# Nanobody designs against an HCP-like protein from Gigaspora margarita

Target sequence: MSSDKELCILGWKYQFGIDVEKDLEKAFDFYKQAADLGDAEGMFQIAEFYHLGIHVKKDRNKAFECFQKSASTGFEMGIS

Starting nanobody, numbered sequentially rather than by an antibody scheme: QVQLVESGGGLVQAEGSLRLSCLVSGDISSPYVLGWYRQAPGKQREFVARIRTNGDTEYADSVRGRFTISKDNSKKTLYLQMGSLQPEDTAVYYCRLQGPESYWGQGTQVTVSS

Structure prediction before any mutation:
Amino acid sequence: MSSDKELCILGWKYQFGIDVEKDLEKAFDFYKQAADLGDAEGMFQIAEFYHLGIHVKKDRNKAFECFQKSASTGFEMGIS
Amino acid sequence: QVQLVESGGGLVQAEGSLRLSCLVSGDISSPYVLGWYRQAPGKQREFVARIRTNGDTEYADSVRGRFTISKDNSKKTLYLQMGSLQPEDTAVYYCRLQGPESYWGQGTQVTVSS
């Protein structure tokens, strides 16, 4: 299993408290690490955090940039 | 090997209602989160609602009070009851299963005319 995939799994676990206590800061951190490795799903999740203001202040411009980066990396659901 | 198939979209007048369904098939052995997203032409995909296996729900502010997410585990079906529909709700609606991997449906069109 690639390290970017493992990081996304950890982000998901902490975001929703799957077998661990929910921790949005850890979730964001793991998704960001995946995104920094070029993982399109990690980029999509970071974009969603900025779009909805999860753990971070809402930032439509950052969300838009992250959605577009996710789409150009191959995650089709990241484009508007 | 999970498949998601949405249905129930269509044309409806403003103030009308629709109920979307999402049939989940395949081998699902881990806890997961089910949700609805939507994408209007020329806009970013936006979160609509999600529901966890324990029944906890979350809604986008733009739909809170008008939409209700629910599921029927025996039918492996996710629902979105949409009420008080407005032209701004016009979009392709996608269901999503978020687990160790993310799975998306192909989408169903909802068009709200004034």
């Amino acid at each position: 299993m690639s390290s970017d995939k493992e990081l996304c799994i950890l982000g998901w676990k902490y975001q929703f408290g799957i077998d661990v206590e929910k921790d949005l800061e850890k979730a964001f951190d793991f998704y960001k690490q995946a995104a920094d490795l070029g993982d399109a799903e990690g980029m999509f999740q970071i974009a969603e955090f900025y779009h909805l203001g999860i753990h971070v202040k809402k930032d439509r411009n950052k969300a838009f940039e992250c959605f577009q980066k996710s789409a150009s990396t191959g995650f089709e659901m990241g484009i508007s | 090997q999970v498949q998601l198939v949405e249905s129930g979209g269509g044309l409806v007048q403003a103030e009308g209602s629709l109920r979307l369904s999402c049939l989940v098939s395949g081998d699902i052995s881990s806890p997961y989160v089910l949700g609805w997203y939507r994408q209007a032409p020329g806009k970013q995909r936006e979160f609509v609602a999600r529901i966890r296996t324990n029944g906890d729900t979350e809604y986008a502010d733009s739909v809170r009070g008008r939409f209700t997410i629910s599921k029927d585990n025996s039918k492996k079906t996710l629902y979105l009851q949409m009420g008080s529909l407005q032209p701004e709700d016009t979009a392709v609606y996608y269901c999503r299963l978020q687990g160790p991997e993310s799975y998306w449906g192909q989408g169903t069109q909802v068009t709200v005319s004034s």

All structures and binding changes here were predicted by a computational model, not measured.

## Design 1: p.Pro100Val + p.Ser102Leu

In the binder's CDR3, Pro100 rested against target Trp12, and Ser102 hydrogen-bonded to target Glu41. The calculation disfavored the pair. No reliable binding pose emerged, perhaps because the loop lost both a rigid ring and a polar contact.

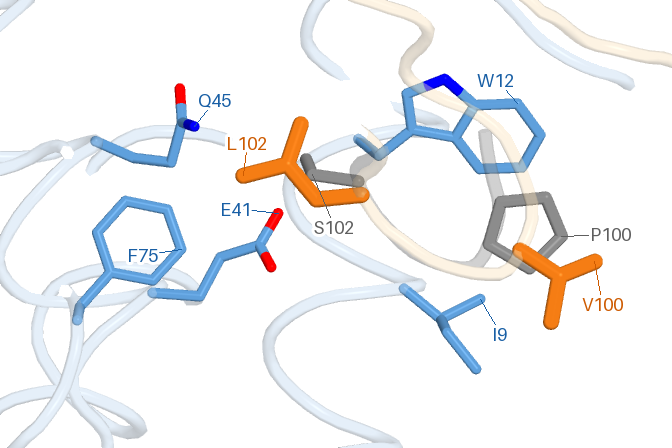
p.Pro100Val + p.Ser102Leu overlaid on the starting pose near target Trp12 and Glu41, with old side chains gray, new ones orange and target residues blue. Throughout, dashed lines are the polar contacts of just the one model drawn; only those that persist from model to model count as bonds in the text.

## Design 2: p.Gln98Tyr + p.Pro100Thr

Binder Gln98, in CDR3, lay against target Trp12 and Phe16, hydrogen-bonding to Tyr31 and, through the backbone, to Trp12. Binder Pro100 also touched Trp12. Against the starting design, this combination was disfavored. Its placement was uncertain, possibly reflecting tyrosine's bulk or a looser loop.

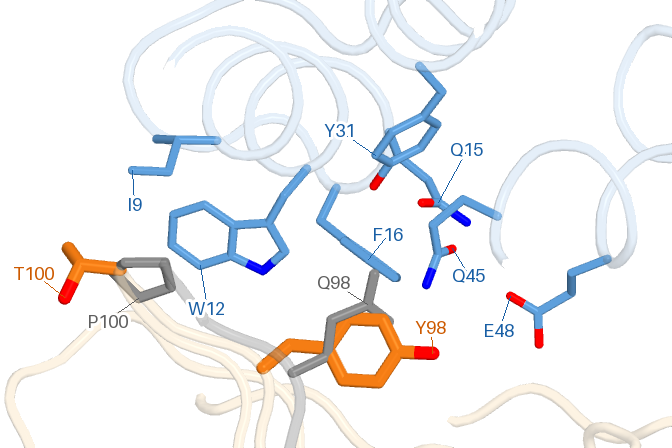
p.Gln98Tyr + p.Pro100Thr near target Trp12, Phe16 and Tyr31.

## Design 3: p.Pro31Lys

Pro31 of the binder's CDR1 contacted target Ile18. The calculation favored lysine, and this design became the current lead. Lys31 kept that contact and added a salt bridge to target Asp19, which probably outweighed binder Gln98 losing its packing with target Trp12 and its bond to Tyr31.

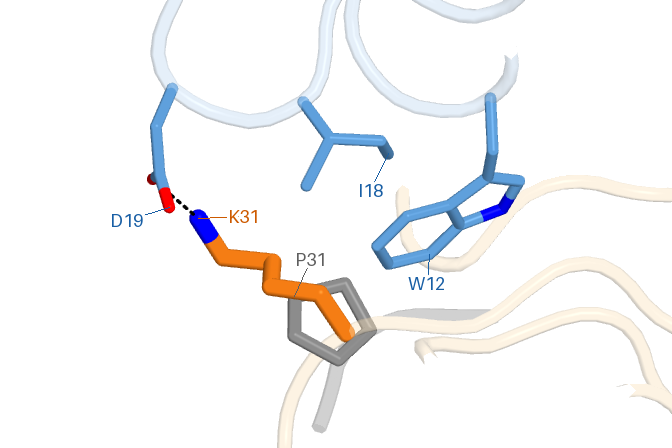
p.Pro31Lys beside target Ile18 and Asp19.

## Design 4: p.Arg50Asn + p.Gly99Asp

Binder Arg50, in CDR2, leaned on target Phe16 and formed a salt bridge with Glu48, while CDR3 Gly99 grazed target Trp12. The mutations were strongly disfavored. The model found no dependable pose. Asparagine cannot replace the salt bridge, and aspartate may have strained the loop.

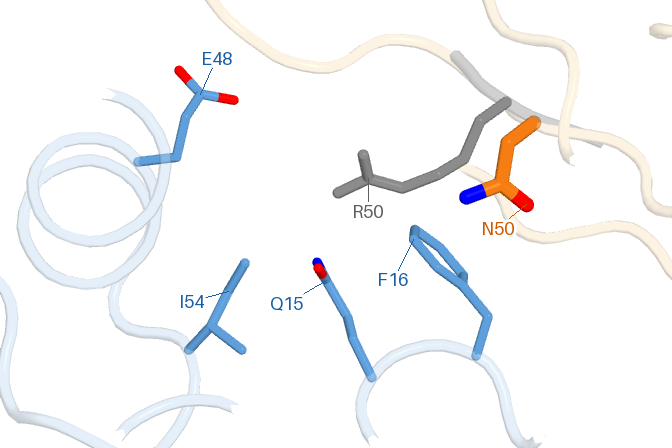
p.Arg50Asn near target Phe16 and Glu48.

## Design 5: p.Gln98Met

In the current lead, binder Gln98 touched target Phe16 and made a backbone hydrogen bond to Trp12. Methionine was heavily disfavored in this background. The complex could not be modelled convincingly, and the contacts offered no clear explanation.

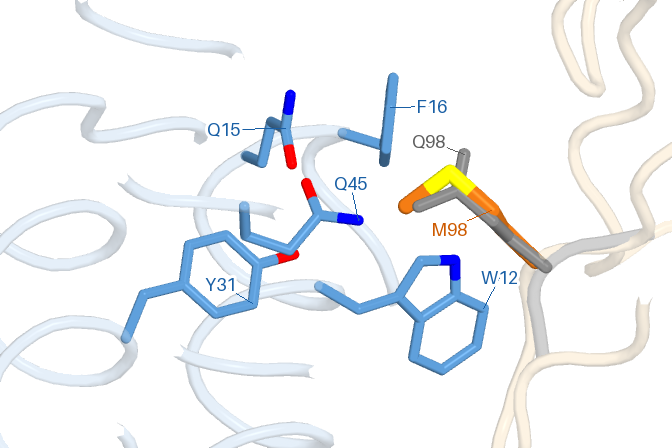
p.Gln98Met among target Trp12, Phe16 and Tyr31.

## Design 6: p.Asn54Ser

Asn54, in the binder's CDR2, had no lasting target contact. Serine was disfavored by the calculation. It also stayed clear of the target, while binder Gln98 regained packing with target Trp12 and binder Arg96 lost it with target Phe44. Any effect was presumably indirect.

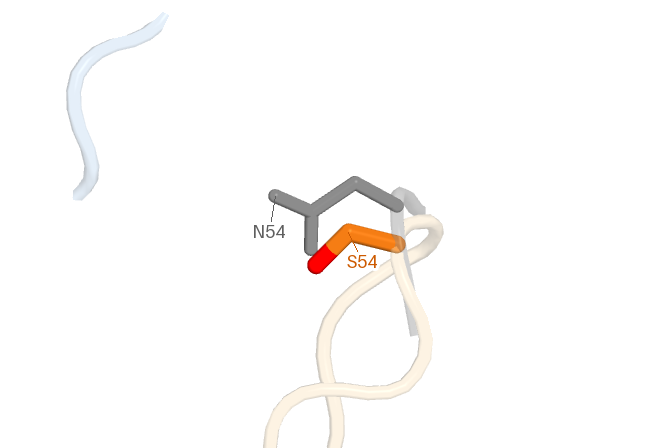
p.Asn54Ser, with no target residue close enough to draw.

## Design 7: p.Val33Leu

The binder's CDR1 Val33 sat against target Phe16. The calculation strongly disfavored leucine. No trustworthy pose remained, suggesting that this spot suits a compact hydrophobic side chain and has little room for a longer one.

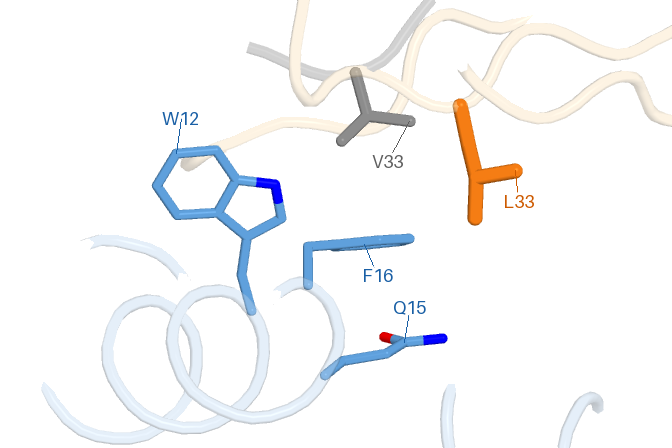
p.Val33Leu near target Trp12, Gln15 and Phe16.

## Design 8: p.Arg96Glu + p.Gly99Tyr

Binder Arg96, in CDR3, formed a salt bridge with target Glu41, lay along Phe44 and hydrogen-bonded to Gln45. Binder Gly99 brushed target Trp12. Relative to the current lead, the pair was sharply disfavored. Docking became uncertain. Glutamate would be expected to repel target Glu41 and Glu48, though tyrosine's bulk could also have contributed.

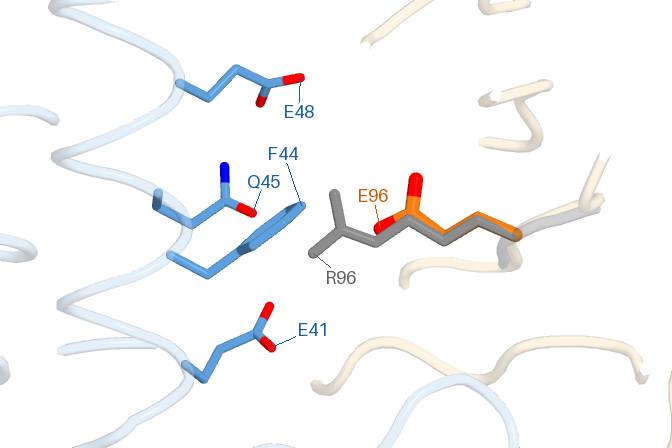
p.Arg96Glu overlaid on the current lead's pose near target Glu41, Phe44, Gln45 and Glu48.

## Design 9: p.Tyr103Gly

Tyr103 of the binder's CDR3 only skimmed target Gly78. Removing its ring was disfavored. Gly103 made no persistent contact. Binder Arg45 gained a hydrogen bond to target Met77's backbone, and binder Gln98 recovered contacts with target Trp12 and Tyr31 but left Phe16. The binder's Arg50 and Arg96 lost target Glu48 and Phe44, respectively. The tyrosine may have braced the loop.

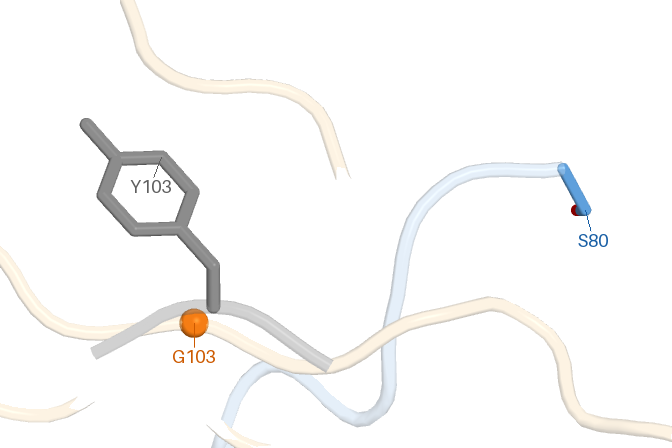
p.Tyr103Gly near target Ser80.

## Design 10: p.Pro100Thr

Binder Pro100 nestled against target Ile9 and Trp12. On its own, threonine was strongly disfavored by the calculation. The binder had no well-defined placement, suggesting that proline's ring supplied both a fit to the tryptophan and a useful backbone restraint.

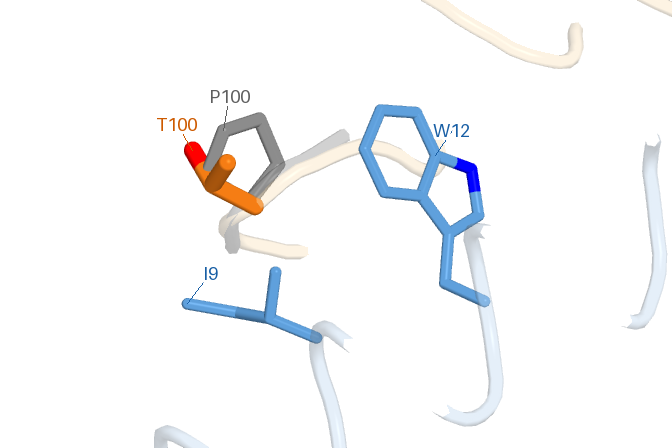
p.Pro100Thr overlaid on the current lead's pose beside target Ile9 and Trp12.

## Design 11: p.Arg52Ala

Binder Arg52, in CDR2, touched target Phe16 and lay near the likewise positive Lys22. Alanine was favored, and the design replaced the current lead. Ala52 made no regular contact, but binder Lys31 gained packing with target Trp12, and binder Ser102 bonded to target Glu41 again. Relief of charge repulsion probably outweighed the lost Phe16 contact.

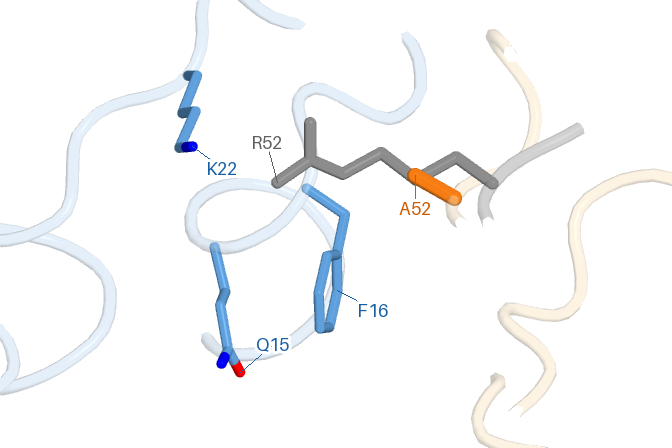
p.Arg52Ala near target Phe16 and Lys22.

## Design 12: p.Ser102Tyr

The hydroxyl of binder Ser102 could hydrogen-bond to target Glu41, and did so in the current lead. The calculation disfavored tyrosine. Tyr102 merely pressed against Glu41, while binder Arg96 lost its bond to target Gln45 and binder Gln98 left target Phe16. The large ring may have shifted CDR3.

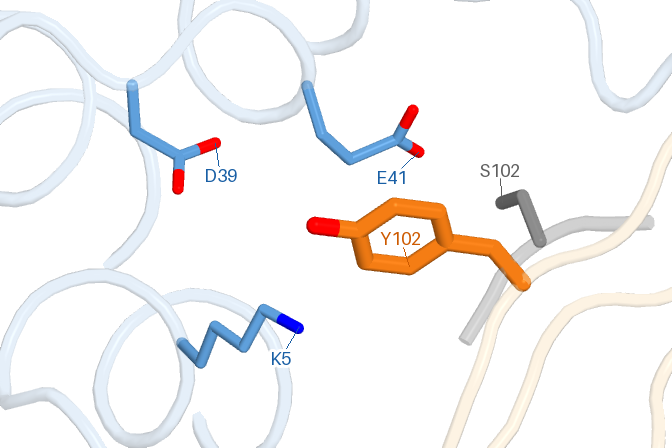
p.Ser102Tyr near target Lys5, Asp39 and Glu41.

## Design 13: p.Ser29Pro + p.Gln98Met

The binder's CDR1 Ser29 had no stable target contact. Binder Gln98 touched target Phe16 and hydrogen-bonded to Tyr31 and, through the backbone, to Trp12. Together the mutations were favored, and both passed into the current lead.

Met98 kept the backbone bond and lay against both Trp12 and Phe16, giving up the Tyr31 bond. Pro29 stayed off the target, and binder Lys31 lost contact with target Trp12. Methionine suits aromatic neighbors, but given Design 5, its benefit, if any, may have depended on binder Pro29, Ala52 or both.

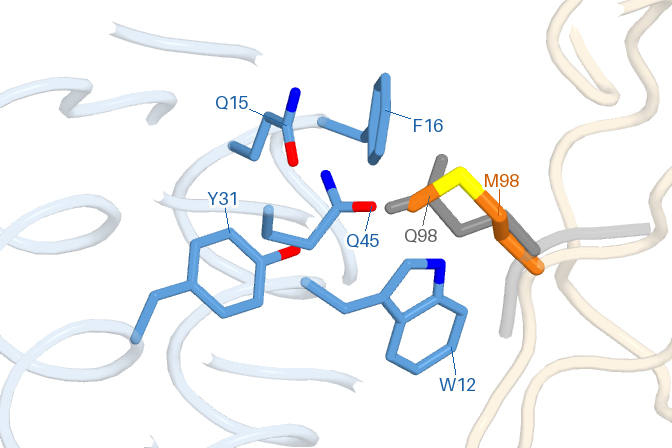
p.Gln98Met among target Trp12, Phe16 and Tyr31.

## Design 14: p.Pro100Ile

Binder Pro100 still met target Ile9 and Trp12. Isoleucine was heavily disfavored by the calculation. No credible pose was found. Since a hydrophobic replacement fared like threonine, proline's shape and rigidity probably mattered more than nonpolar character alone.

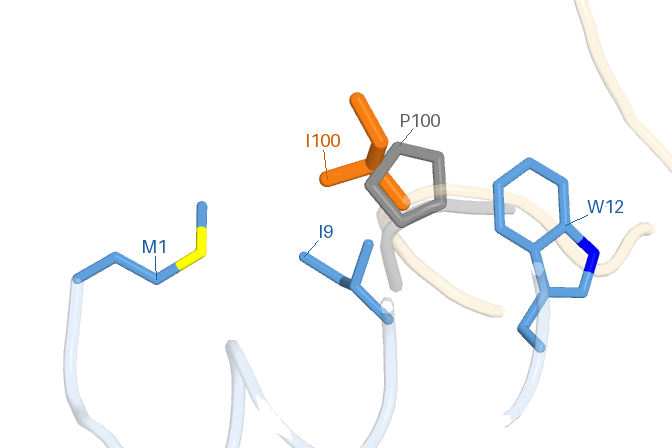
p.Pro100Ile near target Met1, Ile9 and Trp12.

## Design 15: p.Arg50Lys + p.Gly99Gln

Binder Arg50 contacted target Phe16 and paired with Glu48, and binder Gly99 lightly touched target Trp12. The calculation strongly disfavored this design. The pose was unresolved despite the retained positive charge. Arginine's flat guanidinium group, glycine's backbone freedom or both may have been needed.

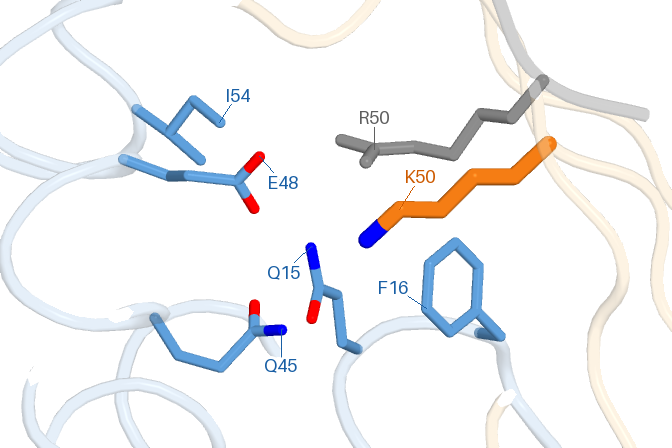
p.Arg50Lys near target Phe16 and Glu48.

## Design 16: p.Tyr32His + p.Pro100Asn

Tyr32, in the binder's CDR1, made glancing contact with target Trp12, while binder Pro100 rested on target Ile9 and Trp12. These mutations were disfavored by a wide margin. The model could not settle on a pose. Losing proline could have sufficed, so histidine's effect remained unknown.

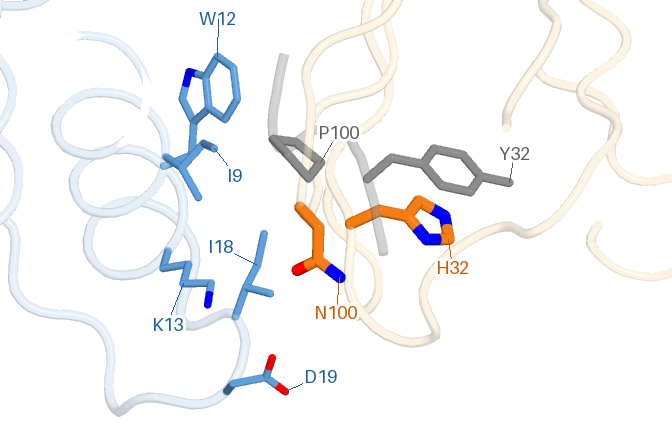
p.Tyr32His + p.Pro100Asn near target Ile9, Trp12 and Ile18.

## The final design

Design 13 was the best overall, carrying p.Ser29Pro + p.Pro31Lys + p.Arg52Ala + p.Gln98Met. The calculation strongly favored it over the start and modelled its interface with confidence.

Final sequence: QVQLVESGGGLVQAEGSLRLSCLVSGDIPSKYVLGWYRQAPGKQREFVARIATNGDTEYADSVRGRFTISKDNSKKTLYLQMGSLQPEDTAVYYCRLMGPESYWGQGTQVTVSS

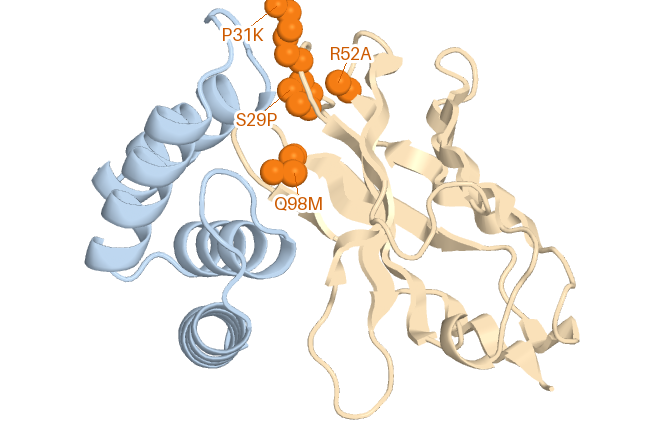
The final complex, with the target pale blue, the binder pale orange and the mutated side chains as orange spheres.

## What this target wants from a binder

The predictions favored closely fitted nonpolar residues around target Ile9, Trp12 and Phe16: a compact valine at binder position 33, proline at 100 and a backbone hydrogen bond at 98. Methionine at 98 was favored only alongside binder Pro29 and Ala52.

They also favored complementary charge. Binder Lys31, Arg50 and Arg96 paired with target Asp19, Glu48 and Glu41, respectively, and the small, polar Ser102 bonded to Glu41. Near target Lys22, alanine was preferred to arginine at binder position 52.

The framework completed the modelled interface, though it was never varied. Binder Tyr37 and Trp104 covered target Phe44, with Tyr37 also hydrogen-bonding to Glu48. Binder Phe47 met target Leu52, and binder Gln44 met target Phe67.

The predictions argued against replacing binder Pro100, enlarging Val33 or Ser102, stripping Tyr103 of its ring or changing Asn54 to serine. Designs altering Gly99 together with Arg50 or Arg96 were strongly disfavored, though the individual contributions were never separated.